# Shaping an antibody against a DUF2513 protein

The target, a DUF2513 domain-containing protein from Gammaproteobacteria: MKRDWGLIRDLLEHLESLGFGQHWEARELPGHCREAVAYHLQLLNQAQLLCGSVQHSWTGQEQWVVHHLTLAGHDLLDRLRQESAAAAVPVRKSA

The starting antibody Fv: VH: EVQLVQSGAEVKKPGSSVKVSCKASGYTFIDYEISWVRQAPGQGLEWMGEIDIEDGTTYYAQKFQGRVTITADESTSTAYMELSSLRSEDTAVYYCARPTVSDRYFAYWGQGTLVTVSS VL: NFMLTQPHSVSESPGKTVTISCTRSSGSITSGLVQWYQQRPGSAPTTVIYRNNERPSGVPDRFSGSIDSSSNSASLTISGLKTEDEADYYCQSYDSSLSATVFGGGTKLTVL

Predicted complex (target, then binder):
């Protein structure tokens, strides 16, 4: 399964939207299946971009529980936002 | 600054092929996909396909599957779109476009290449 | 896969507000993010809205985007219309199941 930067951004934004003391029991997101979400949460956790854990069901199914972004997770989201916002302006720099 | 500069206009006969180039500058070429979008005279935008430059993976719209080939040359920072078995309805302006990393919107567009297919 | 349907044309007077709709034919409009492009005659398209409602730097705040799940549609709203807003407008979304980009049919905006 390849990295999906759109899904990474959607996950980062979803986690940013959580209130203090809330958590997310991970499921699919619009346009992204449960397996893709779980895979990307694993990548983000391994990169220390979020704080969460995996729980196992009685069938051995993995269930991600995510609490918040780390500071590095917030920084990545800020860079993705800046890239998106700046990219659509044709360069009209005077300098 | 990000620029996409396309090859010049072409006039083709039915049954032939056309290959349009798109030279990219102002960014790291392998970090972004390149898409191809066409527009027939007086008509809307139609996505044809894209290439992930880093690994060479291509995706084609079902309508064009089998007729379109998208390639890239990293050494020249140039993407190519080749359309075969041309028909008069393939007369269009062909654009290359580059998305943002995370948003799948086309932030940068080439100037367009008019391809005219006539007997 | 799905289609995105737009009105063929809309018109309105300078200073007024116009809304251009973009209706998804199958599946939910919320299953993909919606972008909006402006195209003037003889020019390549430029982005005015991305991620449903975000504006790129330099796009005036009189351009706004919205999603309506109940009608399965997206909308581009342009307030305080100026004659320079006269252009073709396209919505765009992504079909993740096909790894394919989908454009709406386009809307010609005339500012009278």

The site combines helical target residues, including W5, R9, D10, E83 and S84, with loop residues such as K2, G31 and A87. Antibody residues are marked VH or VL and numbered sequentially along each chain. All structures and outcomes here are computed predictions, not measurements.

Each design is made from the baseline, the best sequence so far, and compared with it.

## CDR-H3 and the neighbouring loops

Is VH Y105R positive, negative or neutral for affinity? Strongly negative, by prediction. The tyrosine rests against target S84 and A88 and hydrogen-bonds to the S84 backbone, while the arginine design has no reliable bound arrangement. A positive charge may be a poor substitute for a ring on this uncharged patch.

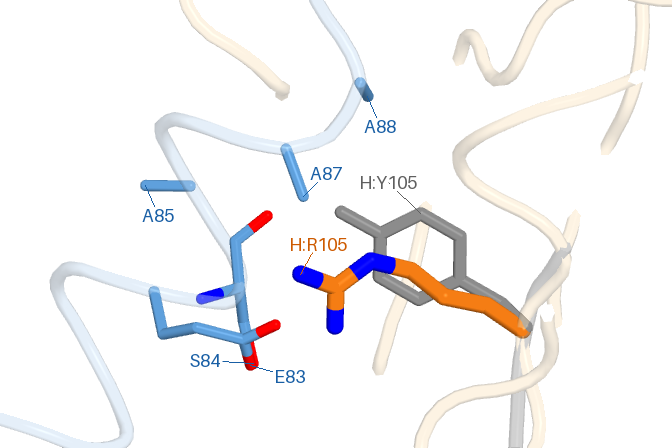
VH Y105R laid onto the baseline pose near target S84 and A88, with the old side chain gray, the new one orange and target residues blue. The close-ups each come from a single predicted structure, whose polar contacts are dashed; the text goes by what most predictions agree on, which may be fewer bonds.

Would you agree that VH T57Q makes a better binder? The prediction disagrees: it is about equal. Threonine only grazes target K2, and glutamine makes no lasting contact, so little changes.

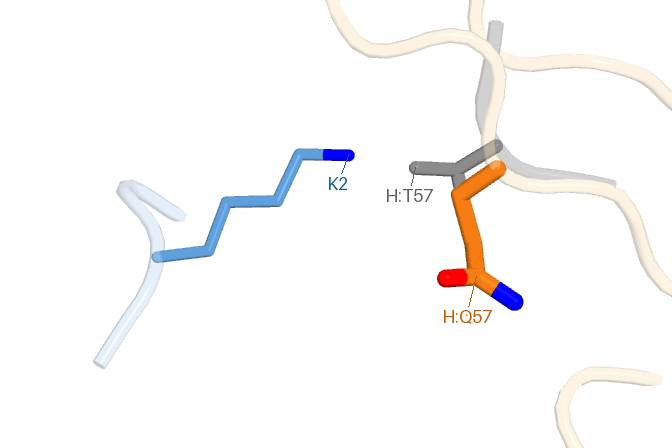
VH T57Q beside target K2.

After VL T30G, how does binding compare with the baseline? It is predicted to be comparable. Both residues just brush target P30, suggesting that the threonine side chain contributes little.

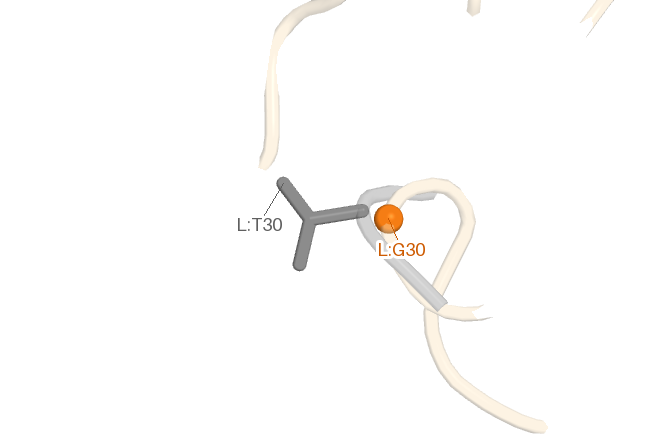
VL T30G, with no target residue close enough to draw.

If VL S31D were built, would it beat the baseline? Probably not; they are expected to be even. Like serine, aspartate skims target P30 and G31, neither of which offers a charged partner.

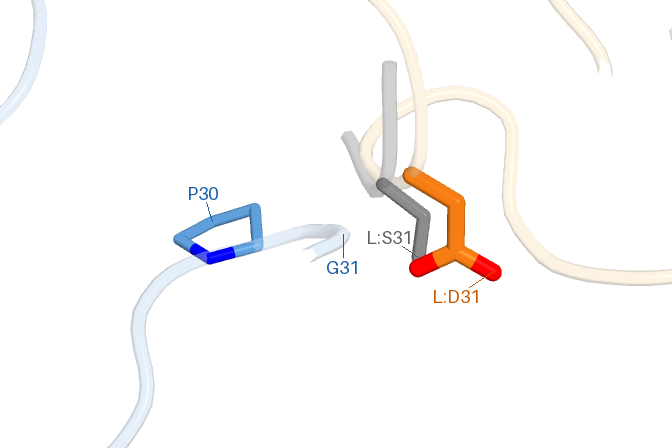
VL S31D near target P30 and G31.

## The heavy chain against the helices

Does VH T100L raise affinity, lower it or leave it alone? It lowers predicted affinity sharply. Threonine sits against target E83, and with leucine the antibody cannot be placed with confidence. The larger, greasier side chain may fit badly beside that acid or distort CDR-H3.

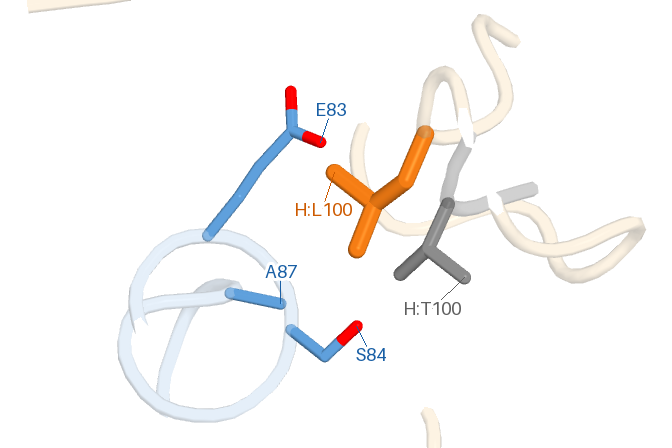
VH T100L with target E83, S84 and A87.

Is it fair to call VH D103A an improvement? No, modelled binding is far worse. Aspartate forms a salt bridge with target R9 and a hydrogen bond with S84. Alanine can do neither, which probably explains why no convincing complex emerges.

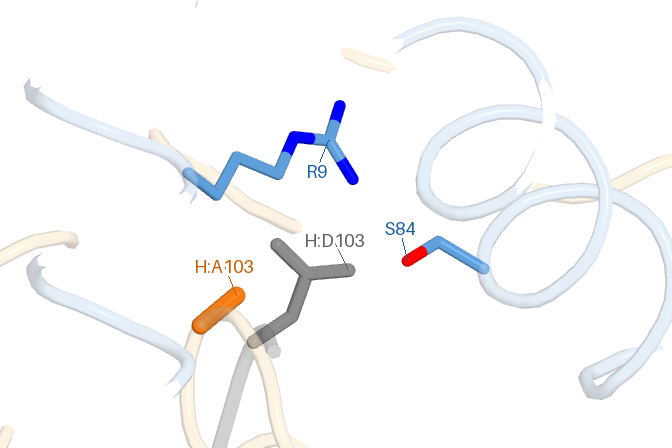
VH D103A laid onto the baseline pose, with target R9 and S84.

Where does VH Y32G leave the binder? Below the baseline in predicted binding. This CDR-H1 tyrosine hardly reaches target E83, yet the pose becomes uncertain with glycine. So faint a contact does not explain the loss; perhaps the ring supports the surrounding loops.

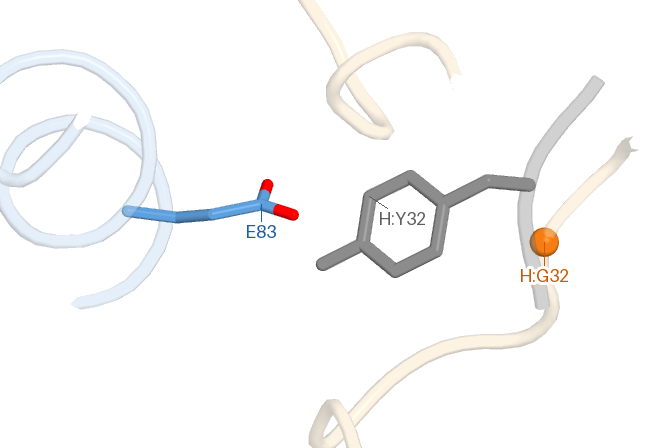
VH Y32G beside target E83.

Would an antibody carrying VH S102R come out ahead? It is expected to fall far short. Serine nestles against target W5, R9 and L80, whereas arginine yields no dependable pose. The space is probably too tight for a large side chain.

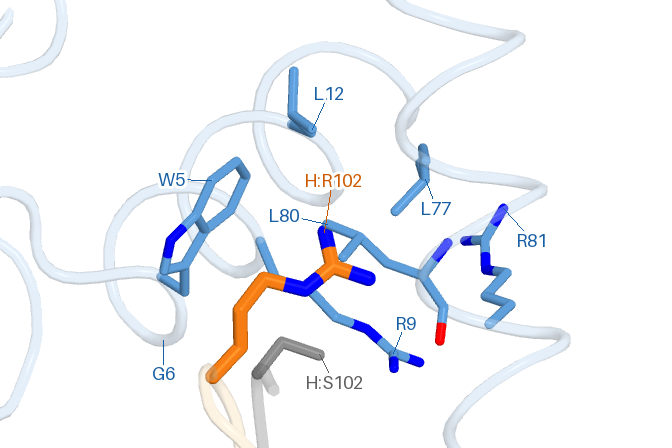
VH S102R laid onto the baseline pose among target W5, R9, L80 and their neighbours.

## Where the light chain joins in

Taken together, are VH D103E and VL S31N good, bad or neutral for affinity? Good, the prediction says. Glutamate keeps the salt bridge to target R9 and the hydrogen bond to S84, though it also comes near the like-charged E83. Asparagine settles against target G31, which serine only brushed, and VH S102 gains a hydrogen bond to target S84.

Slightly longer polar side chains may reach their partners more comfortably, but neither swap can take the credit alone. Both are carried forward, replacing the starting design as the baseline.

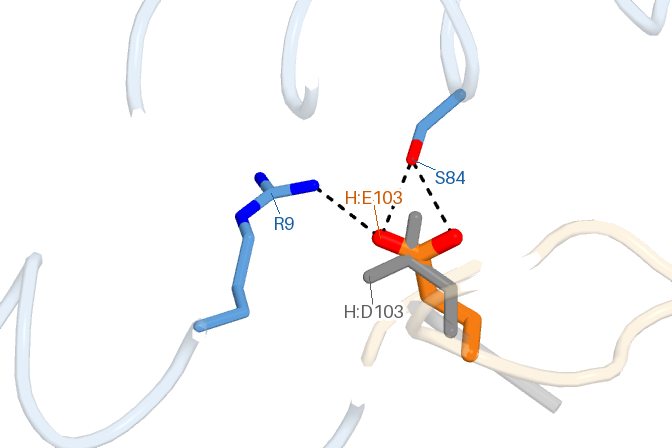
VH D103E with target R9 and S84.

Suppose someone says VL P56L binds better than this baseline: do you agree? The prediction does, and the swap is kept. In this comparison, proline and leucine both merely graze target A85. Elsewhere, VH E103 gains close contact with target S84, while VH R98 loses its salt bridge to target E83. These mixed changes leave the gain unexplained.

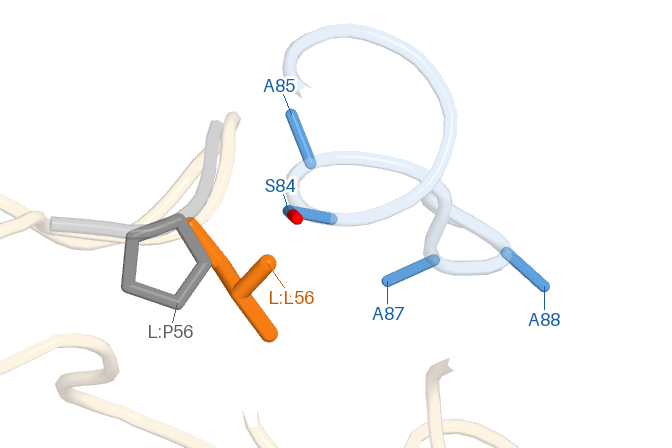
VL P56L near target S84, A85, A87 and A88.

## Around target S84 and K2

How does VH Y105I measure up? Its computed binding is far worse. The tyrosine lies against target S84 and bonds to its backbone, and the isoleucine design finds no trustworthy pose. Isoleucine branches close to the main chain, so its shape may suit this spot poorly.

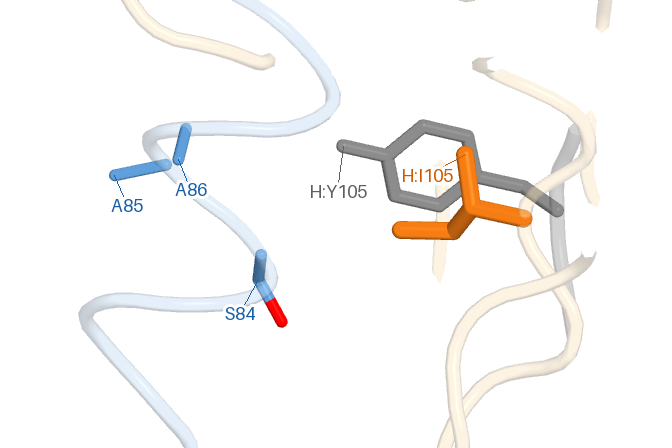
VH Y105I beside target S84, A85 and A86.

Would VH D55F and VH T57I, built together, outdo the baseline? Probably not; predicted binding drops steeply. The aspartate makes a salt bridge with target K2, which the threonine touches only lightly. With two hydrophobic replacements, the complex is no longer credibly placed. Losing the charge pair is a plausible cause, though the two swaps are not tested separately.

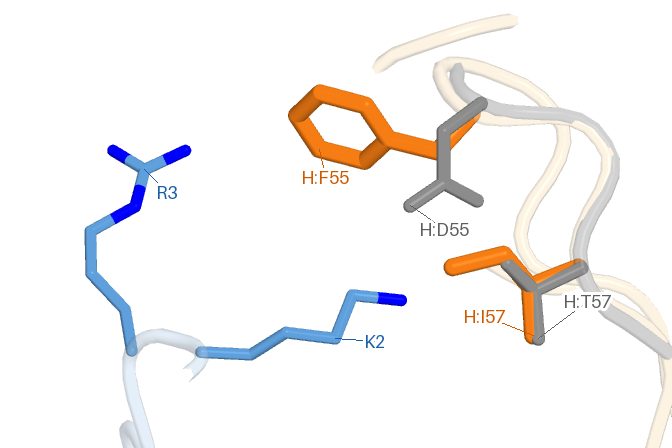
VH D55F and VH T57I laid onto the baseline pose near target K2 and R3.

## CDR-L1 and CDR-H1

Is VL L33Y a gain, a loss or a draw for affinity? A predicted gain, and it joins the baseline. Leucine has no consistent contact with the target, but tyrosine leans on target D10 and hydrogen-bonds to it. VL S96 also gains a hydrogen bond to target D4. The ring seems to supply the reach, and its hydroxyl a partner for the acid.

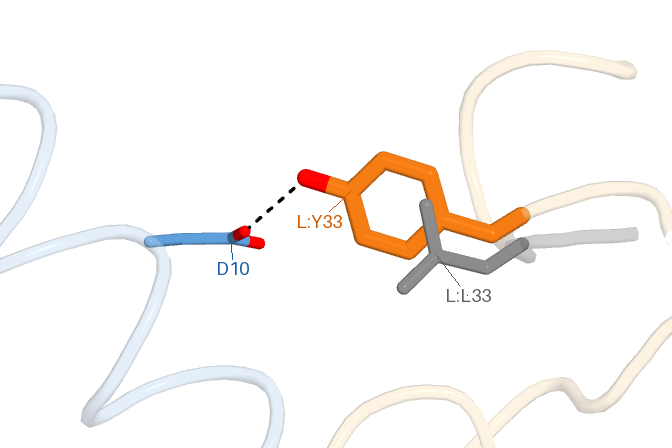
VL L33Y beside target D10.

Does the claim that VH D31L improves binding hold up? No, the design is predicted to be much weaker. Aspartate only skirts target P90, R92 and K93, yet leucine leaves the pose in doubt. Longer-range attraction to those basic residues may matter, though the contacts are too slight to establish that.

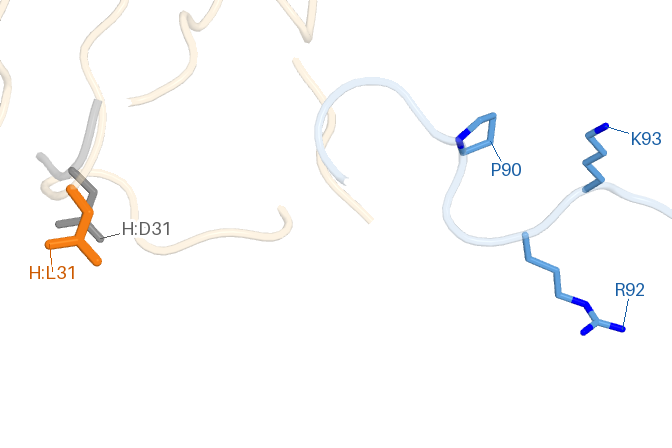
VH D31L near target P90, R92 and K93.

## CDR-H3 and the VL framework

With VH V101L in place, how does binding compare? It is modelled as better, and the swap stays. Leucine preserves valine's packing against target W5 and E83, along with the backbone hydrogen bond to E83. VH R98 regains its salt bridge to target E83, and VH Y108 comes to rest on target A87. The extra carbon may fill the space beside the tryptophan and seat the loop better.

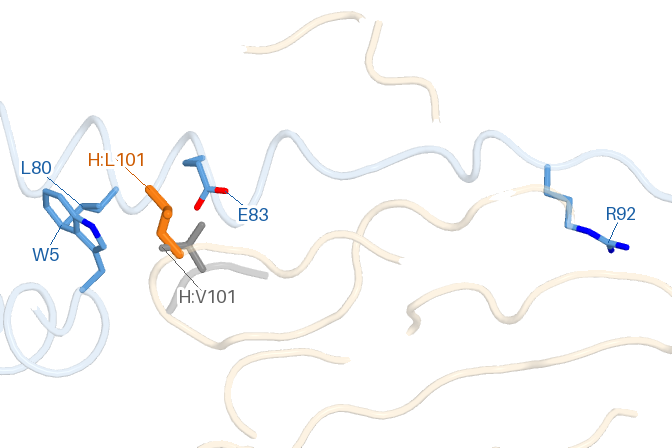
VH V101L with target W5, L80, E83 and R92.

If VH S102Y and VL Y50L were combined, would they beat the baseline? They are expected to trail it badly. The serine fits against target R9 and the framework tyrosine against target S84; with both replaced, no reliable complex appears. Crowding at VH 102 would match the arginine result, but the VL swap could also be responsible.

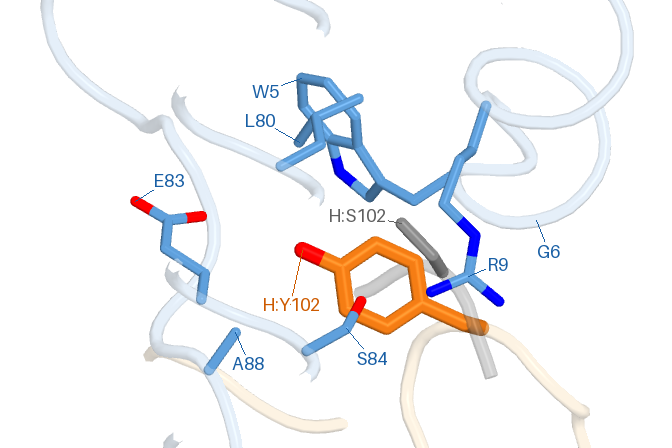
VH S102Y among target W5, R9, L80, S84 and nearby residues.

Is VH Y105M positive, negative or neutral for affinity? About neutral, by prediction, so the baseline keeps its tyrosine. Methionine trades the hydrogen bond to the target S84 backbone for packing against that residue. The bond thus looks dispensable, and an uncharged, unbranched chain may adapt where arginine and isoleucine do not, although each is tried on a different baseline.

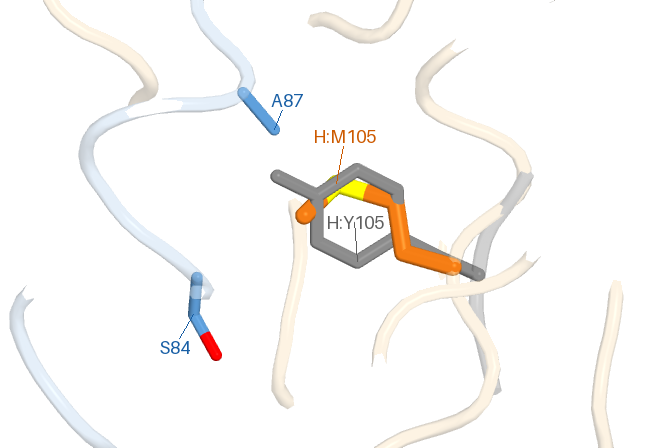
VH Y105M beside target S84 and A87.

## The whole interface

The best design carries VH V101L and D103E with VL S31N, L33Y and P56L. Its predicted binding is far better than that of the start, and its interface is modelled with confidence.

Its sequence: VH: EVQLVQSGAEVKKPGSSVKVSCKASGYTFIDYEISWVRQAPGQGLEWMGEIDIEDGTTYYAQKFQGRVTITADESTSTAYMELSSLRSEDTAVYYCARPTLSERYFAYWGQGTLVTVSS VL: NFMLTQPHSVSESPGKTVTISCTRSSGSITNGYVQWYQQRPGSAPTTVIYRNNERLSGVPDRFSGSIDSSSNSASLTISGLKTEDEADYYCQSYDSSLSATVFGGGTKLTVL

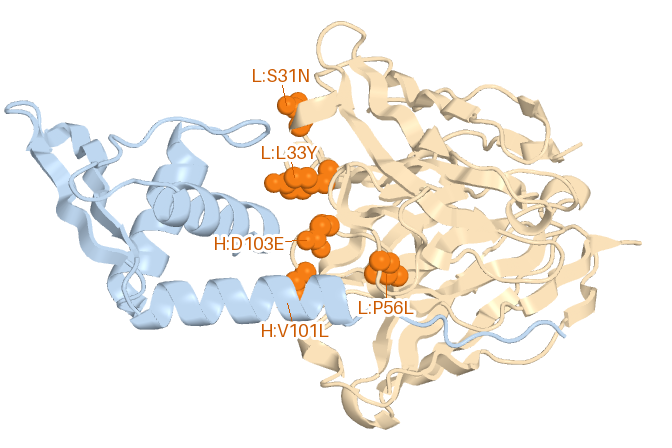
The final complex, with the target pale blue, the binder pale orange and side chains that differ from the start as orange spheres.

## What this target wants

The predictions favor a closely fitted CDR-H3: leucine at VH 101 against target W5 and E83, a small serine at VH 102, and an acid at VH 103 to engage target R9 and S84. VH 100 does better with threonine than leucine, and VH 105 accepts tyrosine or methionine.

Around that core, they favor complementary charges and polar partners. VH D52 and D55 pair with target K2, VH E54 with target R3, VH R98 with target E83, and VL R51 with target D10 and E13. Tyrosines at VL 33 and VH 32 hydrogen-bond to target D10 and E83, respectively, in the final model. At the edges, VL N31 meets target G31 and VL L56 lies against target A88.

They argue against bulk at VH 102, arginine or isoleucine at VH 105, and glycine at VH 32. Nonpolar replacements for the acids at VH 31 and 103, and possibly VH 55, are also best avoided. A faint contact is no guarantee that a position is free to change: VH 57 and VL 30 tolerate the single swaps tried, while VH 31 and 32 do not.